# Designing an antibody Fv against SdhE

The target is FAD assembly factor SdhE.

Target sequence: MDEARIKRLRWRTRRGTRELDALFGGWLDERFAGADEAQRQAFEELLDVQDPDLWDWVMGHAKATRPDWQAIIDDIRSRHRL

Starting Fv, numbered sequentially along each chain: VH: EVQLVESGAEVKKPGSSVKVSCKASGGTSSSYLSSWVRQAPGQGLEWMGRIFPKLGIPRYAQKFQGRVTITADESTSTAYMELSSLRSEDTAVYYCARALLKKRLNYLEYWGQGTTVTVSS VL: QSALTQPASVSGSLGQSVTISCTGTSSDVGRYNYFSWYQQHPGKAPNLMIYDTNRASGVSNRFSGSKSGNTASLTISGLQAEDEADYYCSSSTGNLDSVFGGGTKLTVL

A model of the two together, with the target as the first chain:
């Protein structure tokens, strides 16, 4: 696993909201190492989305705009019973 | 339609603690933020803190840090606010409120009826 | 000292319009925060009137909200006696903390 990649992603998962930090940092901690490269790349691109939209997706107020992003969102929601 | 019903009025002595409950009824299973706001007699609204019950993550206003504890019990749809080391200036009506958090907007859509807490020395 | 500044009182005559301002004291408050407005009659809990610039469900179209920079405005047109109340603006941060303005007492003449 590329440690530099993980460190950059760790920084990007810190969104300044405790809830978003826990949800996305948790996925990085628990899923990233076991994910295939398509899922890893999808997660990295998902972190470019602005916080209001990420929030609505994880809270179930809206769906993500890409199916691969929605799969990650669904996994986060399931892990946290959202 | 959600209704929030708070516990009854309390009279307390300085130095004691109070714990106010807020039970939700009506059907909401959506994620929400539970907030506490107080209002001293003749004064404005003052935000005390909030909790996100699904994740159990609280935040408190700086003024109350160290004296307030906010908790939630999802199984009973009840939130709690406990304020310790009470002083006469803590005499106020204590409101619970809820926000649905669309776009991370913390606007308080539902309010309890208020719980009067009187701290007399 | 509140991070949101409102006038202590405003007044207007029946049928007229009034505007209540709410100004954040720092640019960070205005950049990230969305404003909301609450009406409170004596002895009652506050009611949400405006979230951001939208009316809450069931609120008369006589109430409108706007914002520019870190200043929000609540305008009440066609003033009626029942509009006499206290009005609070509120803002929240990215951490979902909230702050209220000091409140504005509206008197209908």
């Amino acid at each position: 696993m590329d440690e530099a990649r993980i460190k950059r992603l760790r920084w990007r998962t810190r969104r300044g909201t405790r809830e978003l930090d826990a949800l996305f940092g948790g996925w990085l901690d628990e899923r990233f190492a076991g994910a295939d490269e398509a899922q890893r790349q999808a997660f990295e691109e998902l972190l470019d989305v602005q916080d209001p939209d990420l929030w609505d997706w994880v809270m179930g107020h809206a769906k993500a705009t890409r199916p691969d992003w929605q799969a990650i969102i669904d996994d986060i929601r399931s892990r946290h019973r959202l | 339609e959600v209704q929030l019903v708070e516990s009854g009025a309390e009279v307390k002595k300085p130095g004691s603690s109070v714990k106010v409950s807020c039970k939700a009824s009506g059907g909401t299973s959506s994620s929400y933020l539970s907030s506490w706001v107080r209002q001293a007699p003749g004064q404005g609204l003052e935000w005390m803190g909030r909790i996100f019950p699904k994740l159990g993550i609280p935040r408190y206003a700086q003024k109350f840090q160290g004296r307030v504890t906010i908790t939630a019990d999802e199984s009973t749809s009840t939130a709690y606010m406990e304020l310790s080391s009470l002083r006469s200036e803590d005499t106020a009506v204590y409101y619970c409120a809820r926000a649905l958090l669309k776009k991370r907007l913390n606007y308080l859509e539902y309010w309890g009826q208020g719980t009067t807490v009187t701290v007399s020395s | 000292q509140s991070a949101l500044t409102q006038p202590a009182s405003v007044s207007g005559s029946l049928g007229q319009s009034v505007t209540i301002s709410c100004t954040g004291t720092s640019s960070d408050v205005g950049r990230y925060n969305y404003f909301s407005w609450y009406q409170q009659h004596p002895g009652k809990a506050p009611n949400l009137m405006i979230y951001d610039t939208n009316r809450a469900s069931g609120v008369s179209n006589r109430f409108s909200g706007s914002k520019s920079g870190n200043t929000a405005s609540l305008t009440i047109s066609g003033l009626q006696a029942e509009d006499e109340a206290d009005y609070y603006c509120s803002s929240s941060t990215g951490n979902l903390d909230s702050v209220f303005g000091g409140g504005t007492k509206l008197t209908v003449l």

Every structure and every verdict on binding here comes from a computed prediction, with nothing measured.

## Candidate 1

Q: Heavy-chain L105, in CDR-H3, has no consistent contact with the target. What does L105P do?

A: It ranks worse than the starting design, which remains the incumbent. The calculation cannot place this candidate reliably. Proline restricts the backbone and may disturb the loop in this sequence context.

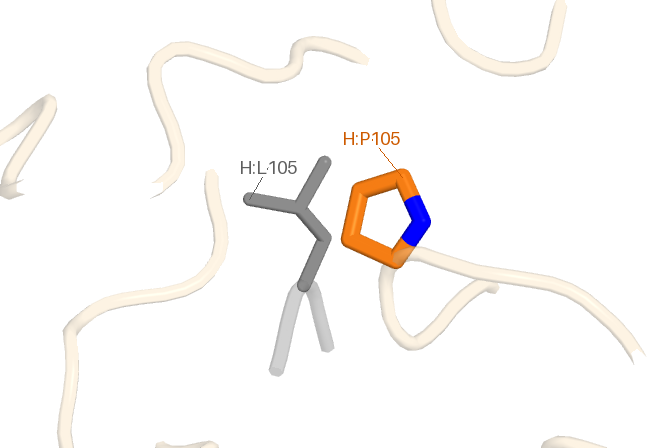
Heavy-chain L105P, with no target residue near enough to draw; close-ups show old side chains in gray, new ones in orange and target residues in blue. Only one of the repeated predictions is pictured each time, with dashes for its possible hydrogen bonds; the discussion ignores those that don't recur across predictions.

## Candidate 2

Q: Heavy-chain I57, in CDR-H2, rests against target R18 and E19. How does I57R fare?

A: Predicted affinity is lower, and no dependable binding geometry emerges. Arginine could pair with E19, but it also brings positive charge toward R18 and replaces a compact nonpolar surface, either of which may be costly.

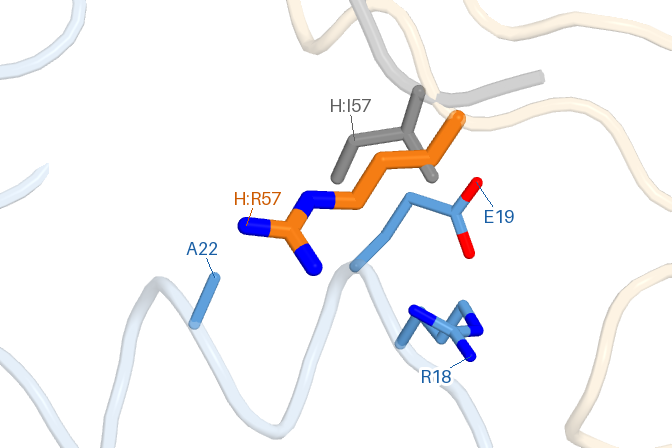
Heavy-chain I57R beside target R18, E19 and A22.

## Candidate 3

Q: The ring of heavy-chain F52, in CDR-H2, lies against target E19, M59 and L82. What follows from F52R?

A: The calculation disfavors it and leaves the docking uncertain. Methionine and leucine offer a greasy surface, which probably suits a phenyl ring better than a charged group.

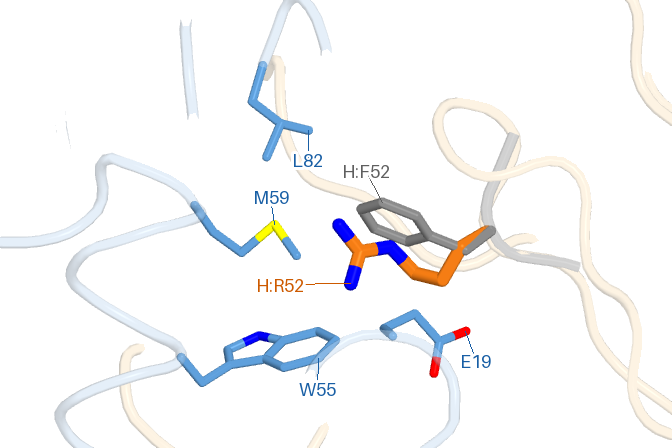
Heavy-chain F52R, laid onto the earlier pose, with target E19, W55, M59 and L82.

## Candidate 4

Q: Heavy-chain F52Y adds a hydroxyl to that same ring beside target E19, M59 and L82. Does it matter?

A: Yes, it is predicted to impair binding, and the complex is again poorly defined. Aromatic character alone seems insufficient, perhaps because the hydroxyl lacks room or a polar partner.

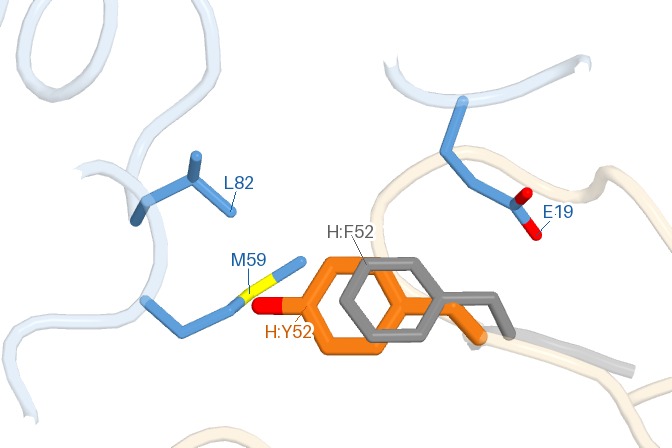
Heavy-chain F52Y with target E19, M59 and L82.

## Candidate 5

Q: Heavy-chain K103, in CDR-H3, touches target P52 and D56, forms salt bridges with D53 and D56, and makes a backbone hydrogen bond to D56. What about K103V?

A: This candidate ranks worse and has no reliable placement. Valine is short and neutral, so losing the pairing with the aspartates is a plausible cause.

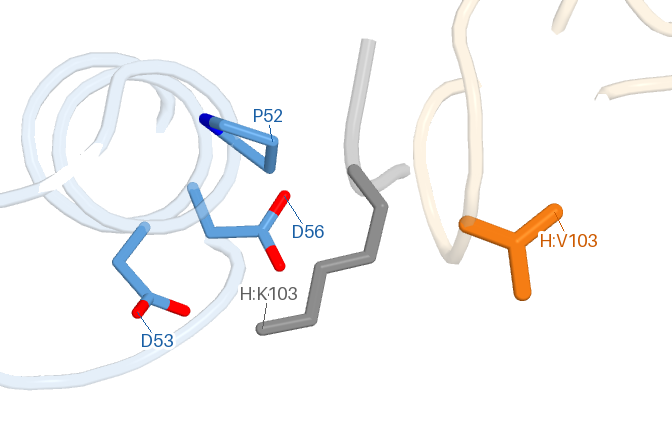
Heavy-chain K103V, laid onto the earlier pose, with target P52, D53 and D56.

## Candidate 6

Q: In the heavy chain, S31 in CDR-H1 grazes target M59 and L82, R59 in CDR-H2 sits near the like-charged target R18, and L100 in CDR-H3 makes a backbone hydrogen bond to target H61. What do S31T, R59H and L100Q do together?

A: Predicted affinity is far higher, and this becomes the incumbent. Heavy-chain T31 settles against M59, H59 contacts and hydrogen-bonds to R18, and Q100 only brushes H61. Target R18 also gains a backbone hydrogen bond from heavy-chain P58 and contact with light-chain N95. Relief of charge repulsion is an attractive explanation, but the substitutions arrive together and none can take sole credit.

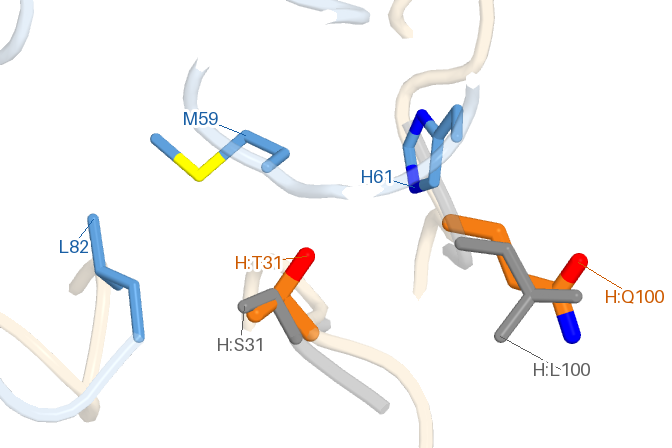
Heavy-chain S31T and L100Q with target M59, H61 and L82.

## Candidate 7

Q: Heavy-chain R50, in CDR-H2, forms a salt bridge with target E19. What is the effect of R50P?

A: The candidate is predicted to bind far more weakly, with no trustworthy pose. Proline cannot pair with glutamate and may also distort the strand, so charge and shape could both contribute.

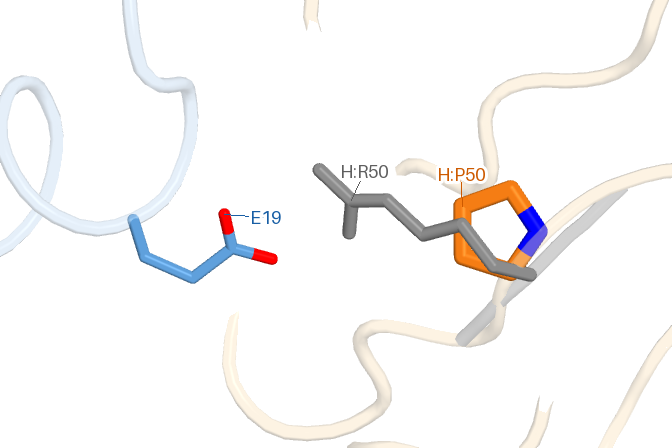
Heavy-chain R50P, laid onto the earlier pose, with target E19.

## Candidate 8

Q: Heavy-chain L105 still has no regular target partner. How does L105P fare in the present incumbent?

A: It ranks better and is carried forward. The pose shifts, and heavy-chain P105 and L33 both meet target W55. Heavy-chain F52 trades W55 for target L82, and H59 gains target T17. Heavy-chain K54 loses L82, and P58 loses its bond to target R18.

Proline's ring can sit well against tryptophan, which may explain the gain. The same substitution is disfavored in candidate 1, so its value depends on the surrounding sequence.

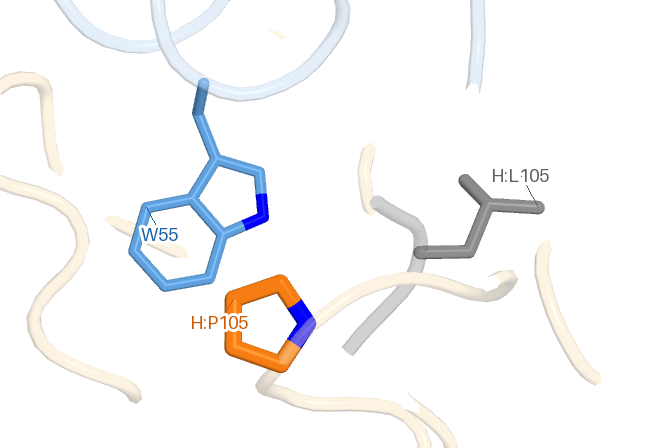
Heavy-chain L105P with target W55, the old binder laid onto the new pose.

## Candidate 9

Q: Heavy-chain P58, in CDR-H2, now only skims target R18. What does P58W bring?

A: It brings much lower predicted affinity. Tryptophan makes no more of R18 than proline does, while heavy-chain H59 loses its contact with target T17 and its hydrogen bond to the R18 backbone. Proline may serve mainly to hold its neighbor in position.

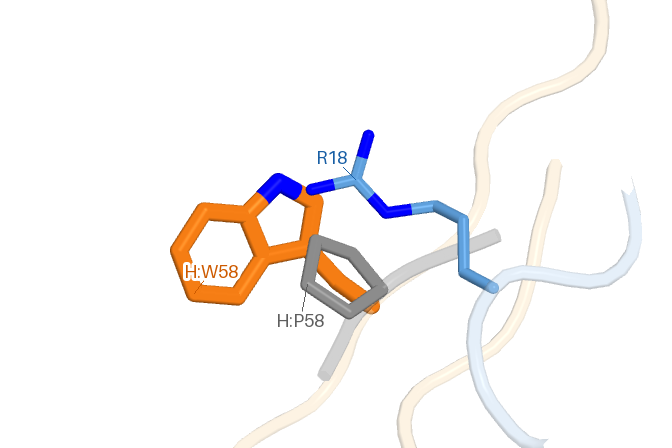
Heavy-chain P58W beside target R18.

## Candidate 10

Q: Heavy-chain I57 now nestles against target R18, E19 and A22. How does I57F compare?

A: It ranks far worse, and the calculation finds no convincing arrangement. Since arginine is also disfavored here, this spot on the target helix may need isoleucine's compact, branched shape.

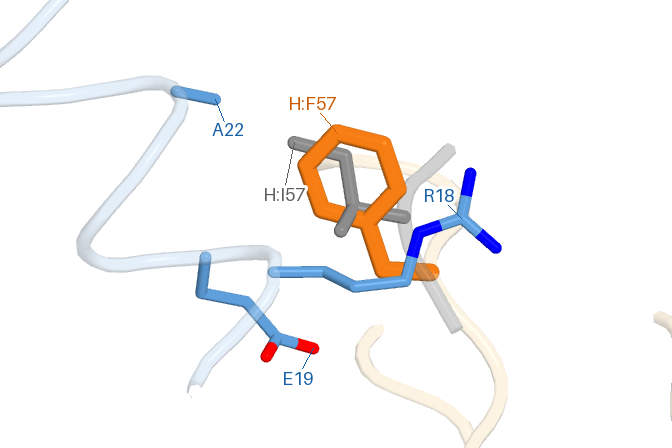
Heavy-chain I57F with target R18, E19 and A22.

## Candidate 11

Q: Heavy-chain K54, in CDR-H2, hydrogen-bonds to the target R81 backbone. Heavy-chain H59 engages target T17 and R18, and K103 now makes a backbone hydrogen bond to target H61. What comes of K54R, H59R and K103Y?

A: The calculation strongly disfavors the set. R54 keeps its bond and leans on R81, but R59 has no lasting contact and Y103 hardly reaches H61. Heavy-chain L33 and P105 lose target W55, and light-chain N95 loses its backbone bond to T17. Returning positive charge near R18 may contribute, though this candidate does not isolate it.

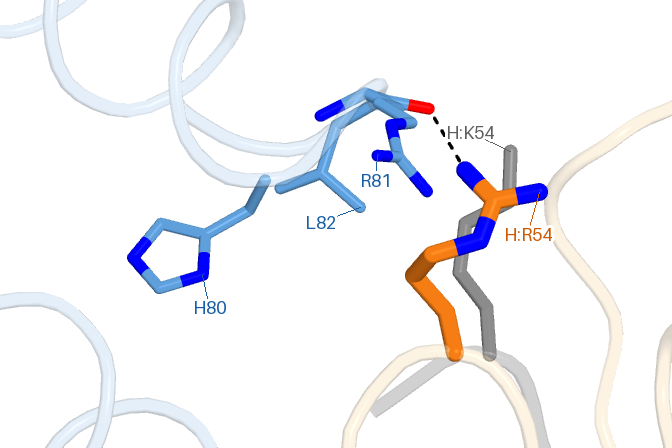
Heavy-chain K54R with target H80, R81 and L82.

## Candidate 12

Q: Heavy-chain K102, in CDR-H3, makes a backbone hydrogen bond to target H61. What happens with K102P?

A: It is predicted to bind more tightly and becomes the incumbent. P102 retains the bond and fits against target G60 and H61, although heavy-chain L101 loses its own backbone bond to H61. The ring probably steadies a useful turn while adding close contact with this target loop.

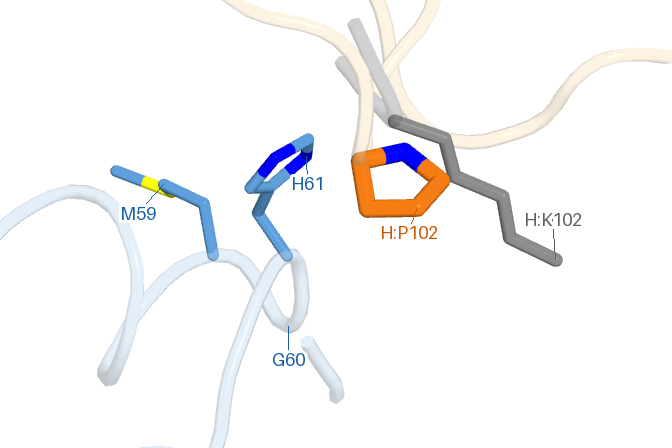
Heavy-chain K102P with target M59, G60 and H61.

## Candidate 13

Q: Light-chain L96, in CDR-L3, sits among target T17, P52 and W55. Where does L96F rank?

A: It ranks far worse. F96 keeps those partners and adds target D51. Heavy-chain L55 and K103 gain target E19 and H61 respectively, and H59 gains a hydrogen bond to target R18. However, heavy-chain K54 loses its bond to target R81, I57 loses target A22, and H59 loses T17. The larger ring may nudge the interface out of register, although these mixed changes do not clearly explain so large a drop.

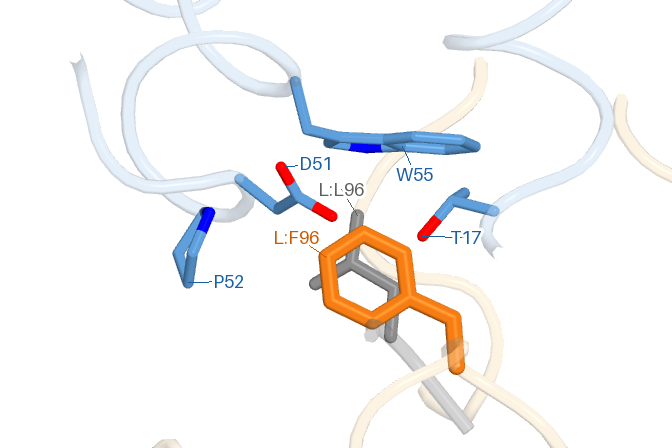
Light-chain L96F with target T17, D51, P52 and W55.

## Candidate 14

Q: Heavy-chain R50 pairs with target E19, and heavy-chain F52 covers target E19, M59 and L82. Light-chain Y32, in CDR-L1, hydrogen-bonds to target Q50 and touches P52. What do heavy-chain R50Y and F52Y do alongside light-chain Y32H?

A: Predicted affinity is far lower, and the binding mode is unresolved. Tyrosine cannot supply the salt bridge, and F52Y alone is disfavored in an earlier background, but each substitution's share is unknown.

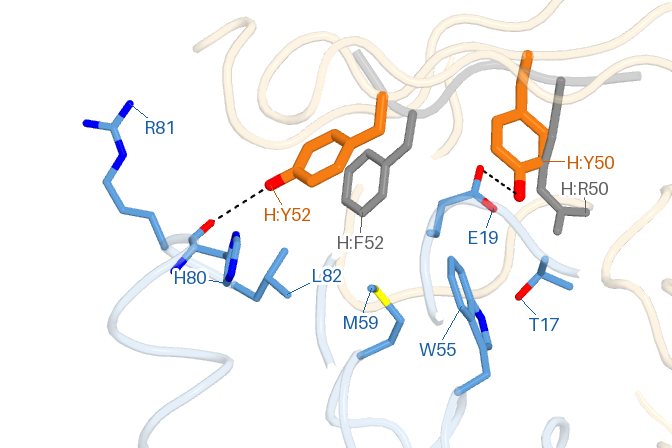
Heavy-chain F52Y and R50Y with target residues including E19, W55, M59 and L82.

## Candidate 15

Q: Heavy-chain K54 donates a hydrogen bond to the target R81 backbone. What does K54Q change?

A: The ranking is about the same, so the incumbent keeps lysine. Glutamine bonds to the backbones of target H80 and R81, suggesting that a neutral donor can serve here as well as a charged one.

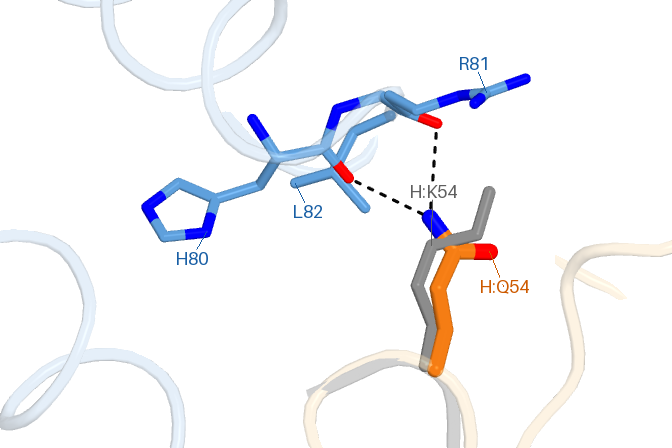
Heavy-chain K54Q with target H80, R81 and L82.

## Candidate 16

Q: Heavy-chain R50 pairs with target E19, light-chain Y32 meets target Q50 and P52, and light-chain L96 touches target T17, P52 and W55. How do R50Y, Y32S and L96V fare together?

A: They are predicted to impair binding greatly, leaving no credible pose to inspect. Removing the charge and shrinking both light-chain side chains could each cost contact, and their effects cannot be separated.

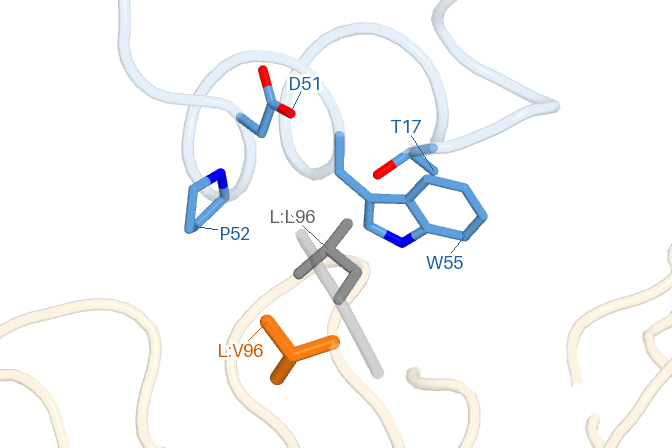
Light-chain L96V with target T17, D51, P52 and W55.

## Candidate 17

Q: Heavy-chain L33, in CDR-H1, touches target W55, and heavy-chain P102 lies against target G60 and H61, with a backbone bond to the latter. Light-chain L96 meets target T17, P52 and W55. What results from L33I, P102E and L96F?

A: The combination ranks far worse. I33 keeps W55, E102 scarcely meets H61, and F96 holds P52 and W55 but loses T17. Heavy-chain L55 gains target E19. L96F is strongly disfavored alone and could account for the drop, though losing the proline may add to it.

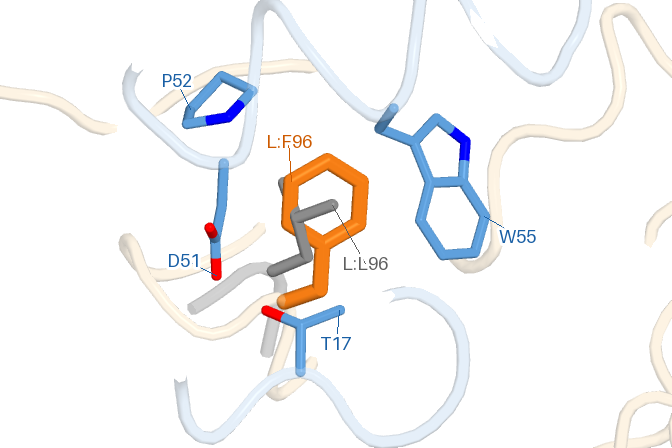
Light-chain L96F beside target T17, D51, P52 and W55.

## What SdhE asks of a binder

The best design is candidate 12, carrying heavy-chain S31T, R59H, L100Q, K102P and L105P. It ranks far better than the start, and its interface is predicted with confidence.

Final sequence: VH: EVQLVESGAEVKKPGSSVKVSCKASGGTSSTYLSSWVRQAPGQGLEWMGRIFPKLGIPHYAQKFQGRVTITADESTSTAYMELSSLRSEDTAVYYCARAQLPKRPNYLEYWGQGTTVTVSS VL: QSALTQPASVSGSLGQSVTISCTGTSSDVGRYNYFSWYQQHPGKAPNLMIYDTNRASGVSNRFSGSKSGNTASLTISGLQAEDEADYYCSSSTGNLDSVFGGGTKLTVL

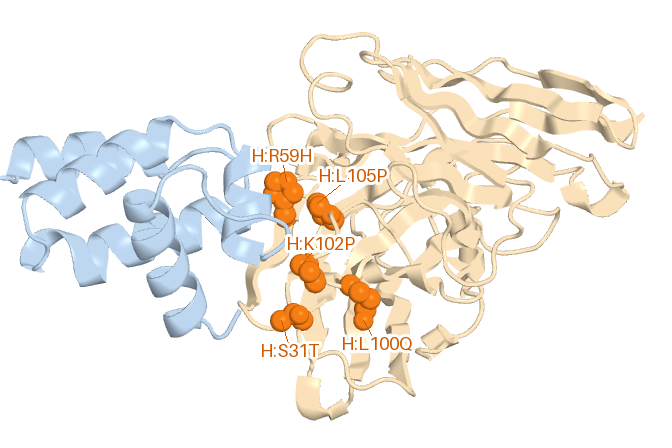
The whole final complex, with the target in pale blue, the binder in pale orange and side chains that differ from the start as orange spheres.

Around target T17 to A22, the predictions favor heavy-chain R50 to pair with E19, a compact hydrophobic I57, and P58 followed by a hydrogen-bonding H59 beside R18. Toward the target's C-terminus, they favor an unsubstituted ring at heavy-chain F52 against target M59 and L82, and a donor, lysine or glutamine, at heavy-chain position 54. Nearby, heavy-chain L55 covers target L23 and H80.

At target W55, the favored partners are nonpolar and modest in size: heavy-chain L33 and P105, and light-chain L96. Heavy-chain P102 fits target G60 and H61, while heavy-chain L101 meets target M59. Heavy-chain R104 pairs with target D56, and light-chain Y32 and Y34 flank target P52, although none of L101, R104, Y32 or Y34 is varied alone.

The predictions argue against positive charge beside target R18, against giving up the E19 salt bridge, and against bulky aromatics at heavy-chain 57 and 58 or light-chain 96. These preferences can depend on context, so a substitution disfavored in one background may deserve another look once the surrounding sequence changes.